Interviewer: The target is a DUF2007 domain-containing protein from an Acidimicrobiia bacterium.

Target sequence: MSDDIVEIARYFNIIEGEVACAQLRAEGINAYLKTDNAGGVHPELNFTRGARLMVLAADEERATQIVEAE

Starting nanobody, numbered sequentially along the chain: QVQLQESGGGLVQAGGSLRLSCTVSGRIISASALGWFRQAAGKGREFVAAMRVLSEKTYHTDSVKGRFTISKDSAKNTMYLQMNSLKPEDTAVYYCAHNPFLDDPTRPEYYENWGQGTQVTVSS

Designer: All structures and binding effects here are model predictions, and experiments might show otherwise.

Interviewer: The binder's Phe101, in CDR3, rests against the target's Arg10, Tyr11 and Phe12. True or false: F101Y would cost some binding.

Designer: False; predicted binding is retained. Tyrosine meets the same residues, and its hydroxyl seems to add little. The starting design remains the parent.

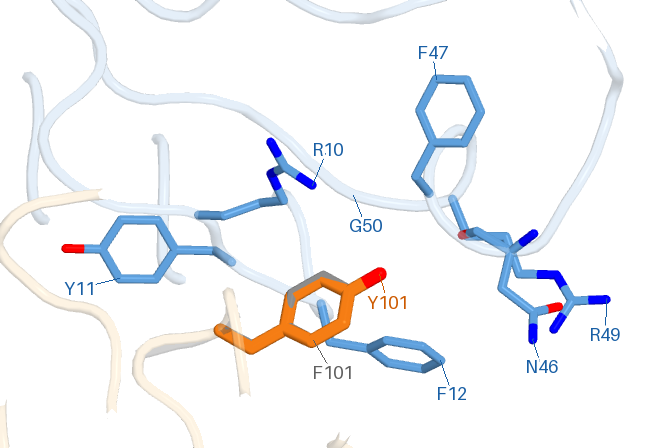
F101Y beside target Arg10, Tyr11 and Phe12, with the old side chain gray, the new one orange and target residues blue. Throughout, dashed lines are the polar contacts of just the one model drawn; the text counts only contacts that most of the models share.

Interviewer: The binder's Leu102 makes a backbone-to-backbone hydrogen bond with target Arg10 and packs against Tyr11 and Val67. Can I order L102F without worrying about losing binding?

Designer: Yes, predicted binding improves. Phenylalanine keeps those contacts and also reaches target Glu68. The larger ring probably fills more of the space between the target's strand and helix. This variant becomes the parent.

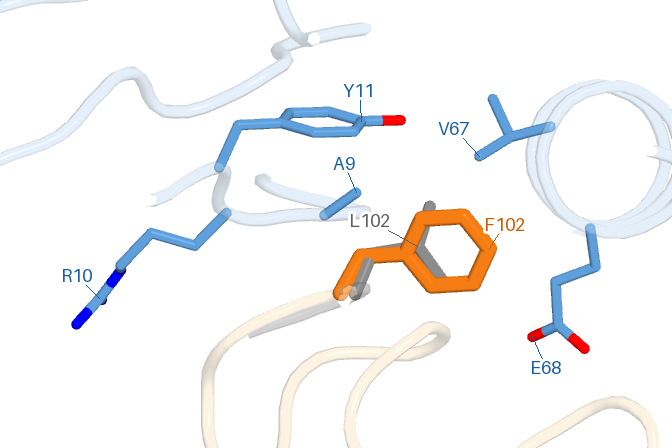
L102F with target Ala9, Arg10, Tyr11, Val67 and Glu68.

Interviewer: In CDR1, Ile29 lies along the target strand from Glu7 to Arg10. Is I29W affinity-enhancing, affinity-reducing or neutral?

Designer: Strongly affinity-reducing in the prediction, so we keep isoleucine. The variant has no reliable bound arrangement. Tryptophan may be too bulky to lie so close to the strand.

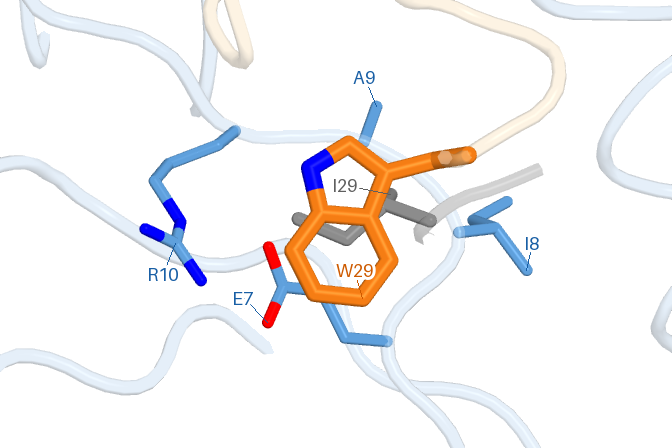
I29W with target Glu7, Ile8, Ala9 and Arg10.

Interviewer: Ser55, in CDR2, hydrogen-bonds to target Glu68. Could S55D give the binder a tighter hold?

Designer: No, the predicted hold is far looser, and the binder cannot be placed with confidence. Aspartate would put a negative charge beside a negative glutamate, so repulsion is the likely cause. Serine stays.

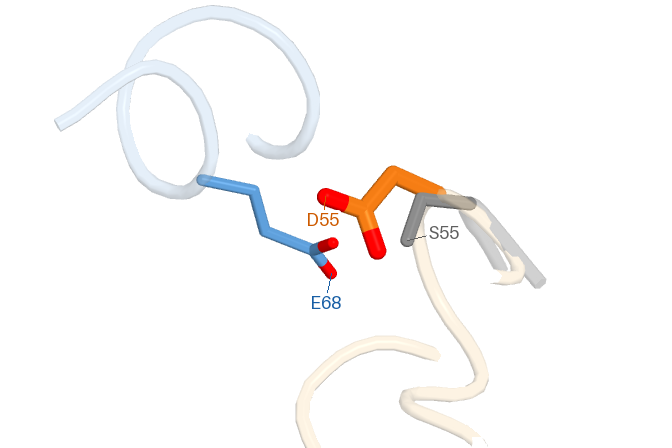
S55D laid onto the parent's pose, beside target Glu68.

Interviewer: Binder Phe101 covers target Arg10 through Phe12, while Phe102 bonds to Arg10's backbone and contacts Tyr11, Val67 and Glu68. True or false: F101E with F102N would cost binding.

Designer: False; computed binding is about the same, and the parent stands. Glu101 touches target Phe12 and hydrogen-bonds to its backbone. Asn102 keeps the Arg10 bond and adds others to Tyr11 and the backbones of Val67 and Ala69. Binder Ser30 and Arg52 also gain hydrogen bonds. Polar contacts may offset the lost aromatic packing, though I can't separate the two substitutions.

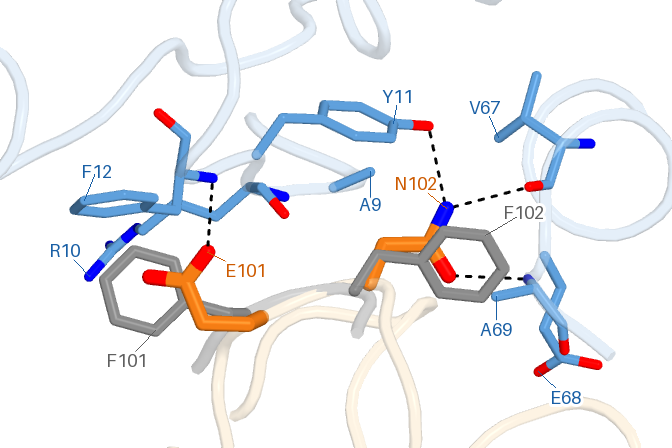
F101E and F102N with target Ala9 through Phe12 and Val67 through Ala69.

Interviewer: Ser30, in CDR1, hydrogen-bonds to target Glu60 and sits against Ile8 and Thr64. Is S30H safe to order?

Designer: No, predicted binding drops, so it is set aside. Histidine loses the hydrogen bond and only grazes target Glu60 and Glu68. Its ring probably fits poorly against the helix. Binder Asp103 gains contacts with target Tyr11, Phe12 and Asn13, apparently without making up the loss.

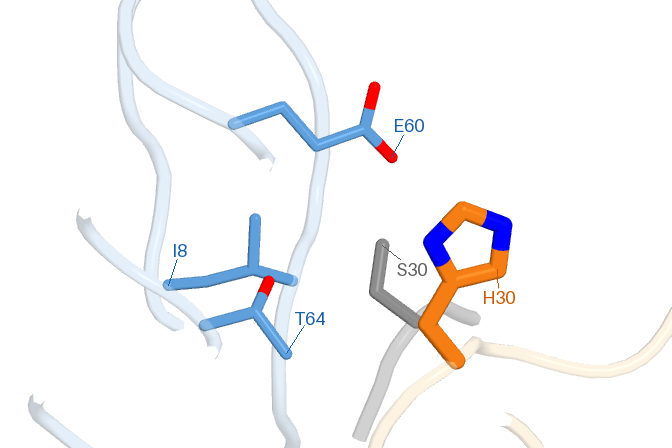
S30H with target Ile8, Glu60 and Thr64.

Interviewer: Pro100, in CDR3, leans on target Arg10. How would you classify P100E?

Designer: Affinity-reducing, as modelled, even though glutamate keeps the contact and forms a salt bridge with Arg10. Proline restricts the backbone and may hold CDR3 in a shape worth more than the charge pair. We keep it.

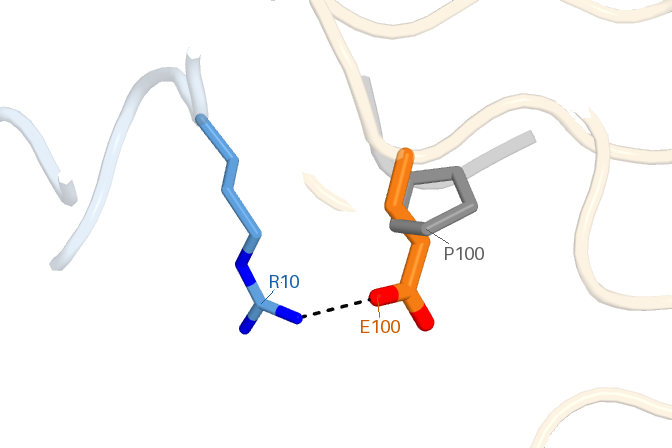
P100E with target Arg10.

Interviewer: Arg27, in CDR1, just brushes target Val6. Could R27L tighten the hold?

Designer: No, the predicted hold stays similar. Leucine makes no lasting contact with the target, suggesting that this position is peripheral. Binder Asp103 again picks up contacts with target Tyr11 through Asn13, but the parent is unchanged.

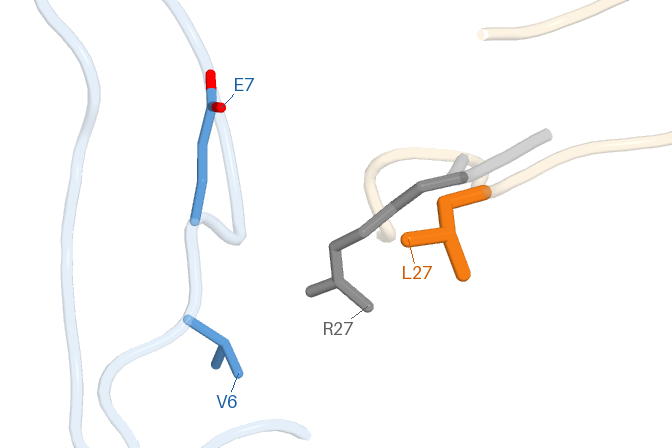
R27L near target Val6 and Glu7.

Interviewer: R27K keeps the positive charge at that same spot near target Val6. True or false: it would cost binding.

Designer: False; binding is expected to be retained. Lysine doesn't settle against the target either. With leucine and lysine both tolerated, charge here seems unimportant. Arg27 stays.

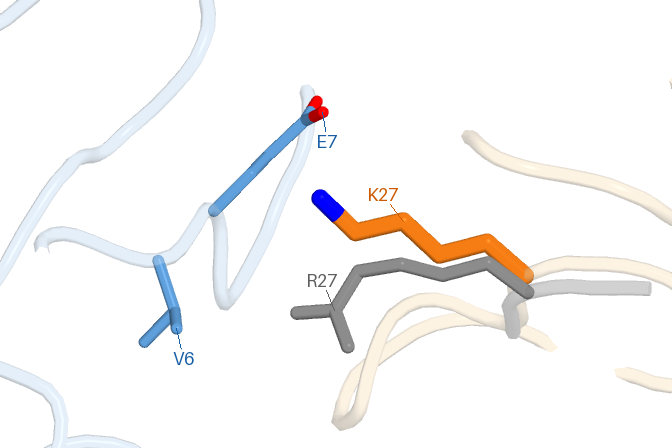
R27K near target Val6 and Glu7.

Interviewer: Back to the binder's Pro100, against target Arg10. Can I order P100S without losing binding?

Designer: No, predicted binding falls sharply, and proline remains. Serine still touches Arg10, so the contacts don't explain the drop. Both replacements fit the idea that proline shapes the loop, with glutamate's salt bridge perhaps recovering part of the loss.

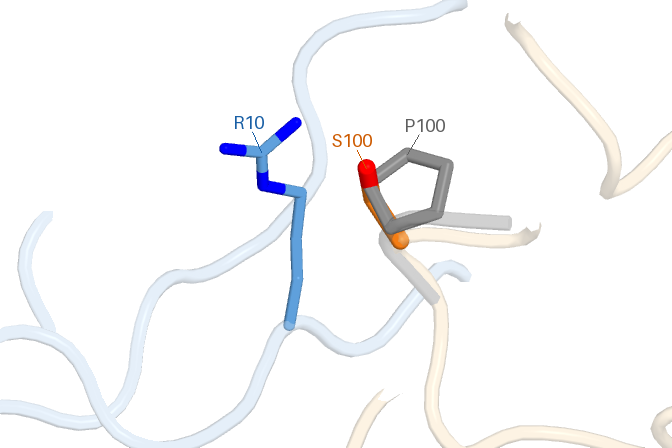
P100S with target Arg10.

Interviewer: Binder Ser30 bonds to target Glu60 and contacts Ile8 and Thr64, whereas Pro108 in CDR3 has no consistent contact. Classify S30N together with P108E.

Designer: Affinity-enhancing in the prediction, and both enter the parent. Asn30 keeps the Glu60 bond and the Thr64 contact, while Glu108 stays off the target. Binder Asp103 now packs against target Tyr11 and Phe12, bonds to Asn13's backbone, and is no longer close to the like-charged Glu16. A small amide plausibly suits the polar helix surface, but neither substitution can take the credit alone.

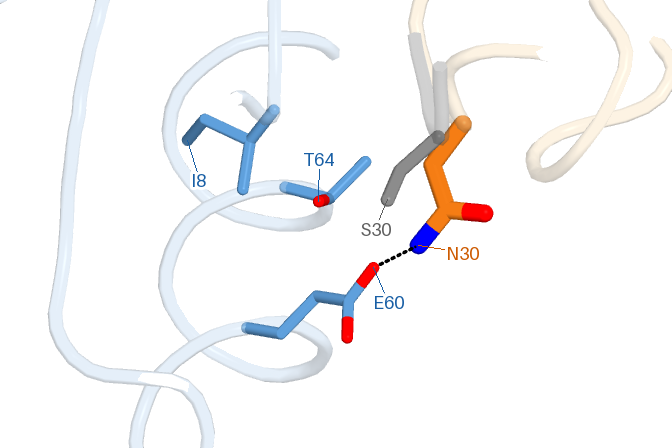
S30N with target Ile8, Glu60 and Thr64.

Interviewer: Leu54, in CDR2, rests on target Thr64. Could L54V give a tighter hold?

Designer: Yes, the modelled hold is tighter. Valine still touches Thr64, and binder Asn30 now hydrogen-bonds to that threonine too. The shorter side chain may let both loops settle closer to the helix. This is the new parent.

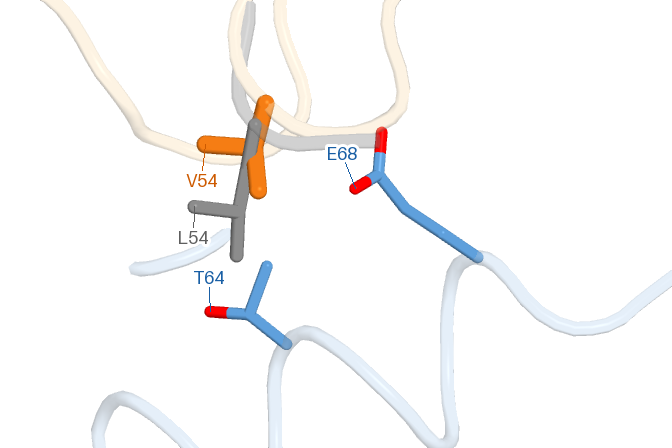
L54V with target Thr64 and Glu68.

Interviewer: Ile28 in CDR1 has no regular target contact, and Arg52 in CDR2 only skims target Glu68. True or false: I28L plus R52F would cost binding.

Designer: False; predicted binding holds, and neither is adopted. Leu28 remains away from the target, and Phe52 skims Glu68 as arginine did. Both positions look marginal. Binder Ser55 loses its hydrogen bond to Glu68 with no evident net penalty.

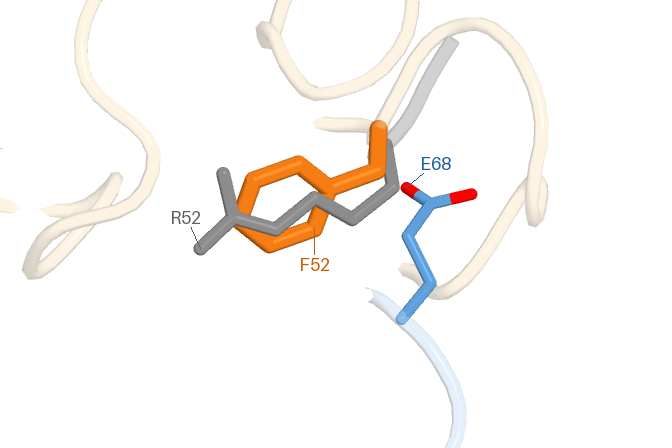
R52F near target Glu68.

Interviewer: Arg107, in CDR3, makes no stable contact with the target. Can I order R107I without worry?

Designer: Yes, binding is predicted to hold steady. Isoleucine doesn't engage the target either, which is probably why exchanging a charge for a hydrophobic group matters so little. The parent stays.

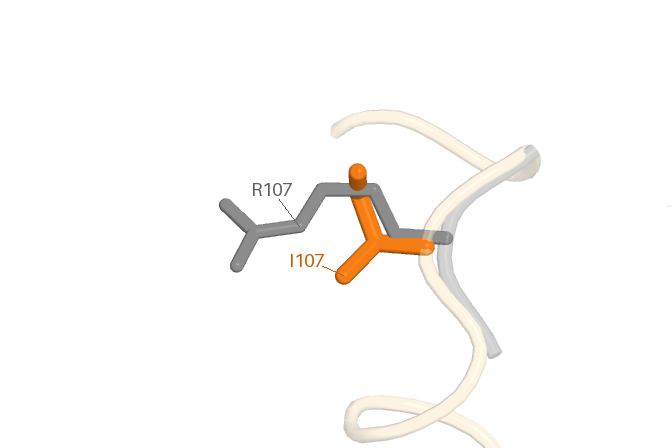
R107I, with no target residue close enough to be drawn.

Interviewer: Binder Phe101 now touches target Arg10 through Phe12, plus Arg49. Asp103 packs against Tyr11 and Phe12 and bonds to the backbones of Phe12 and Asn13. How do you classify F101W with D103Y?

Designer: Affinity-reducing, by prediction, so we drop the pair. Trp101 keeps Arg10 through Phe12 but trades target Arg49 for Gly50. Tyr103 loses the hydrogen bonds and hardly reaches Phe12. Two larger rings may fit this target loop badly, though either could be responsible.

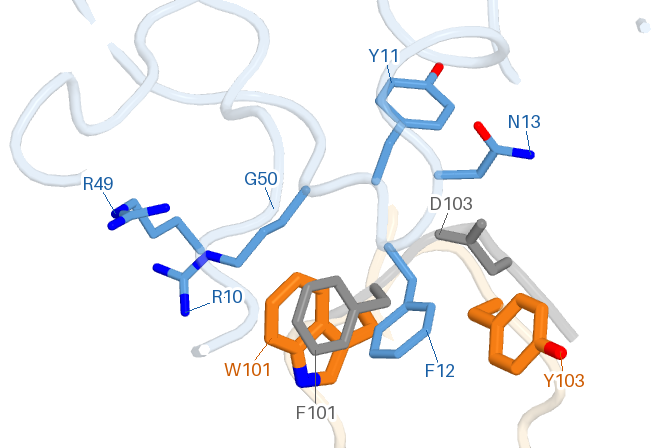
F101W and D103Y with target Arg10 through Asn13, Arg49 and Gly50.

Interviewer: Binder Asn30 bonds to target Glu60 and Thr64. Phe102 bonds to Arg10's backbone and contacts Tyr11, Val67 and Glu68. Could N30Y with F102I tighten the hold?

Designer: No, the predicted hold is looser, and the parent stands. Tyr30 touches Glu60 and Thr64 but hydrogen-bonds to neither. Ile102 keeps phenylalanine's partners, while binder Ser55 stops packing against Glu68. The loss at 30 echoes histidine, but isoleucine may also fill its space less well, so the cause is unresolved.

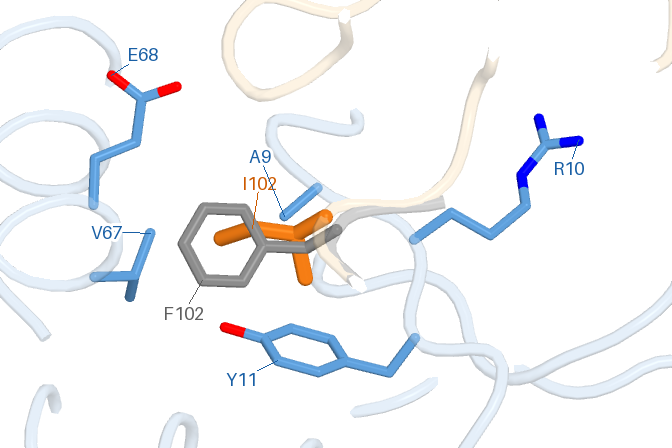
F102I with target Ala9, Arg10, Tyr11, Val67 and Glu68.

Interviewer: Binder Asp103 lies against target Tyr11 and Phe12, bonding to the backbones of Phe12 and Asn13. True or false: D103G would cost binding.

Designer: False; computed binding is about the same, and we keep the parent. Glycine has no persistent target contact, and binder Ser55 also loses its bond and packing with Glu68. The contacts don't explain this tolerance. It suggests that the earlier loss with F101W and D103Y involved more than missing aspartate's hydrogen bonds.

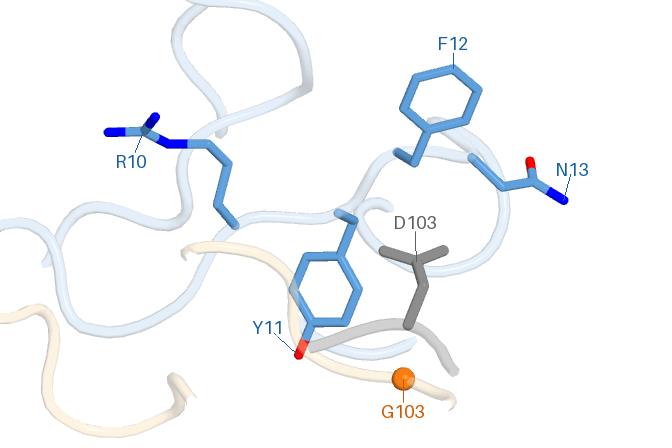
D103G with target Arg10, Tyr11, Phe12 and Asn13.

Interviewer: Which design comes out best overall?

Designer: The one carrying S30N, L54V, L102F and P108E. It is predicted to bind far better than the start, with a confidently modelled interface.

Final sequence: QVQLQESGGGLVQAGGSLRLSCTVSGRIINASALGWFRQAAGKGREFVAAMRVVSEKTYHTDSVKGRFTISKDSAKNTMYLQMNSLKPEDTAVYYCAHNPFFDDPTREEYYENWGQGTQVTVSS

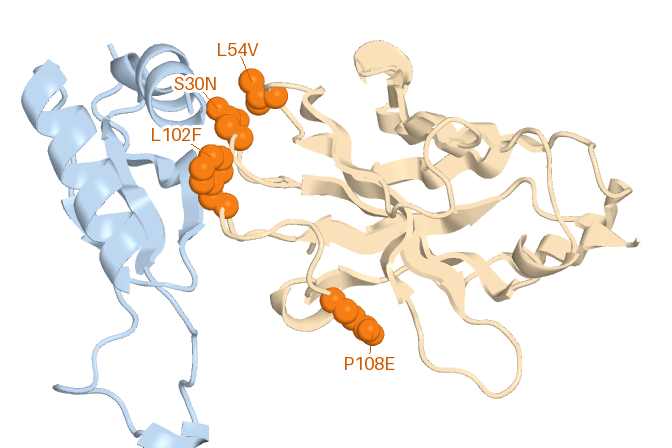
The final complex, with the target pale blue, the binder pale orange and side chains that differ from the start as orange spheres.

Interviewer: What does this target want from a binder?

Designer: The predictions favor gripping its strand from Glu7 to Tyr11, the adjoining Phe12, and the helix face bearing Glu60, Thr64, Val67 and Glu68. Binder Ala31 and Phe102 make backbone hydrogen bonds to the strand, with Ile29 and Pro100 alongside.

For the binder's side chains, they favor phenylalanine over leucine at 102 and accept phenylalanine or tyrosine at 101, although a glutamate and asparagine pair at 101 and 102 does about as well. Facing the helix, they favor small residues: a hydrogen-bonding one at 30, valine at 54 and uncharged serine at 55. Positions 27, 28, 52 and 107 appear tolerant, and 103 accepts glycine.

They disfavor tryptophan at 29, rings at 30, a negative charge at 55, replacing Pro100, and larger rings at 101 and 103 together.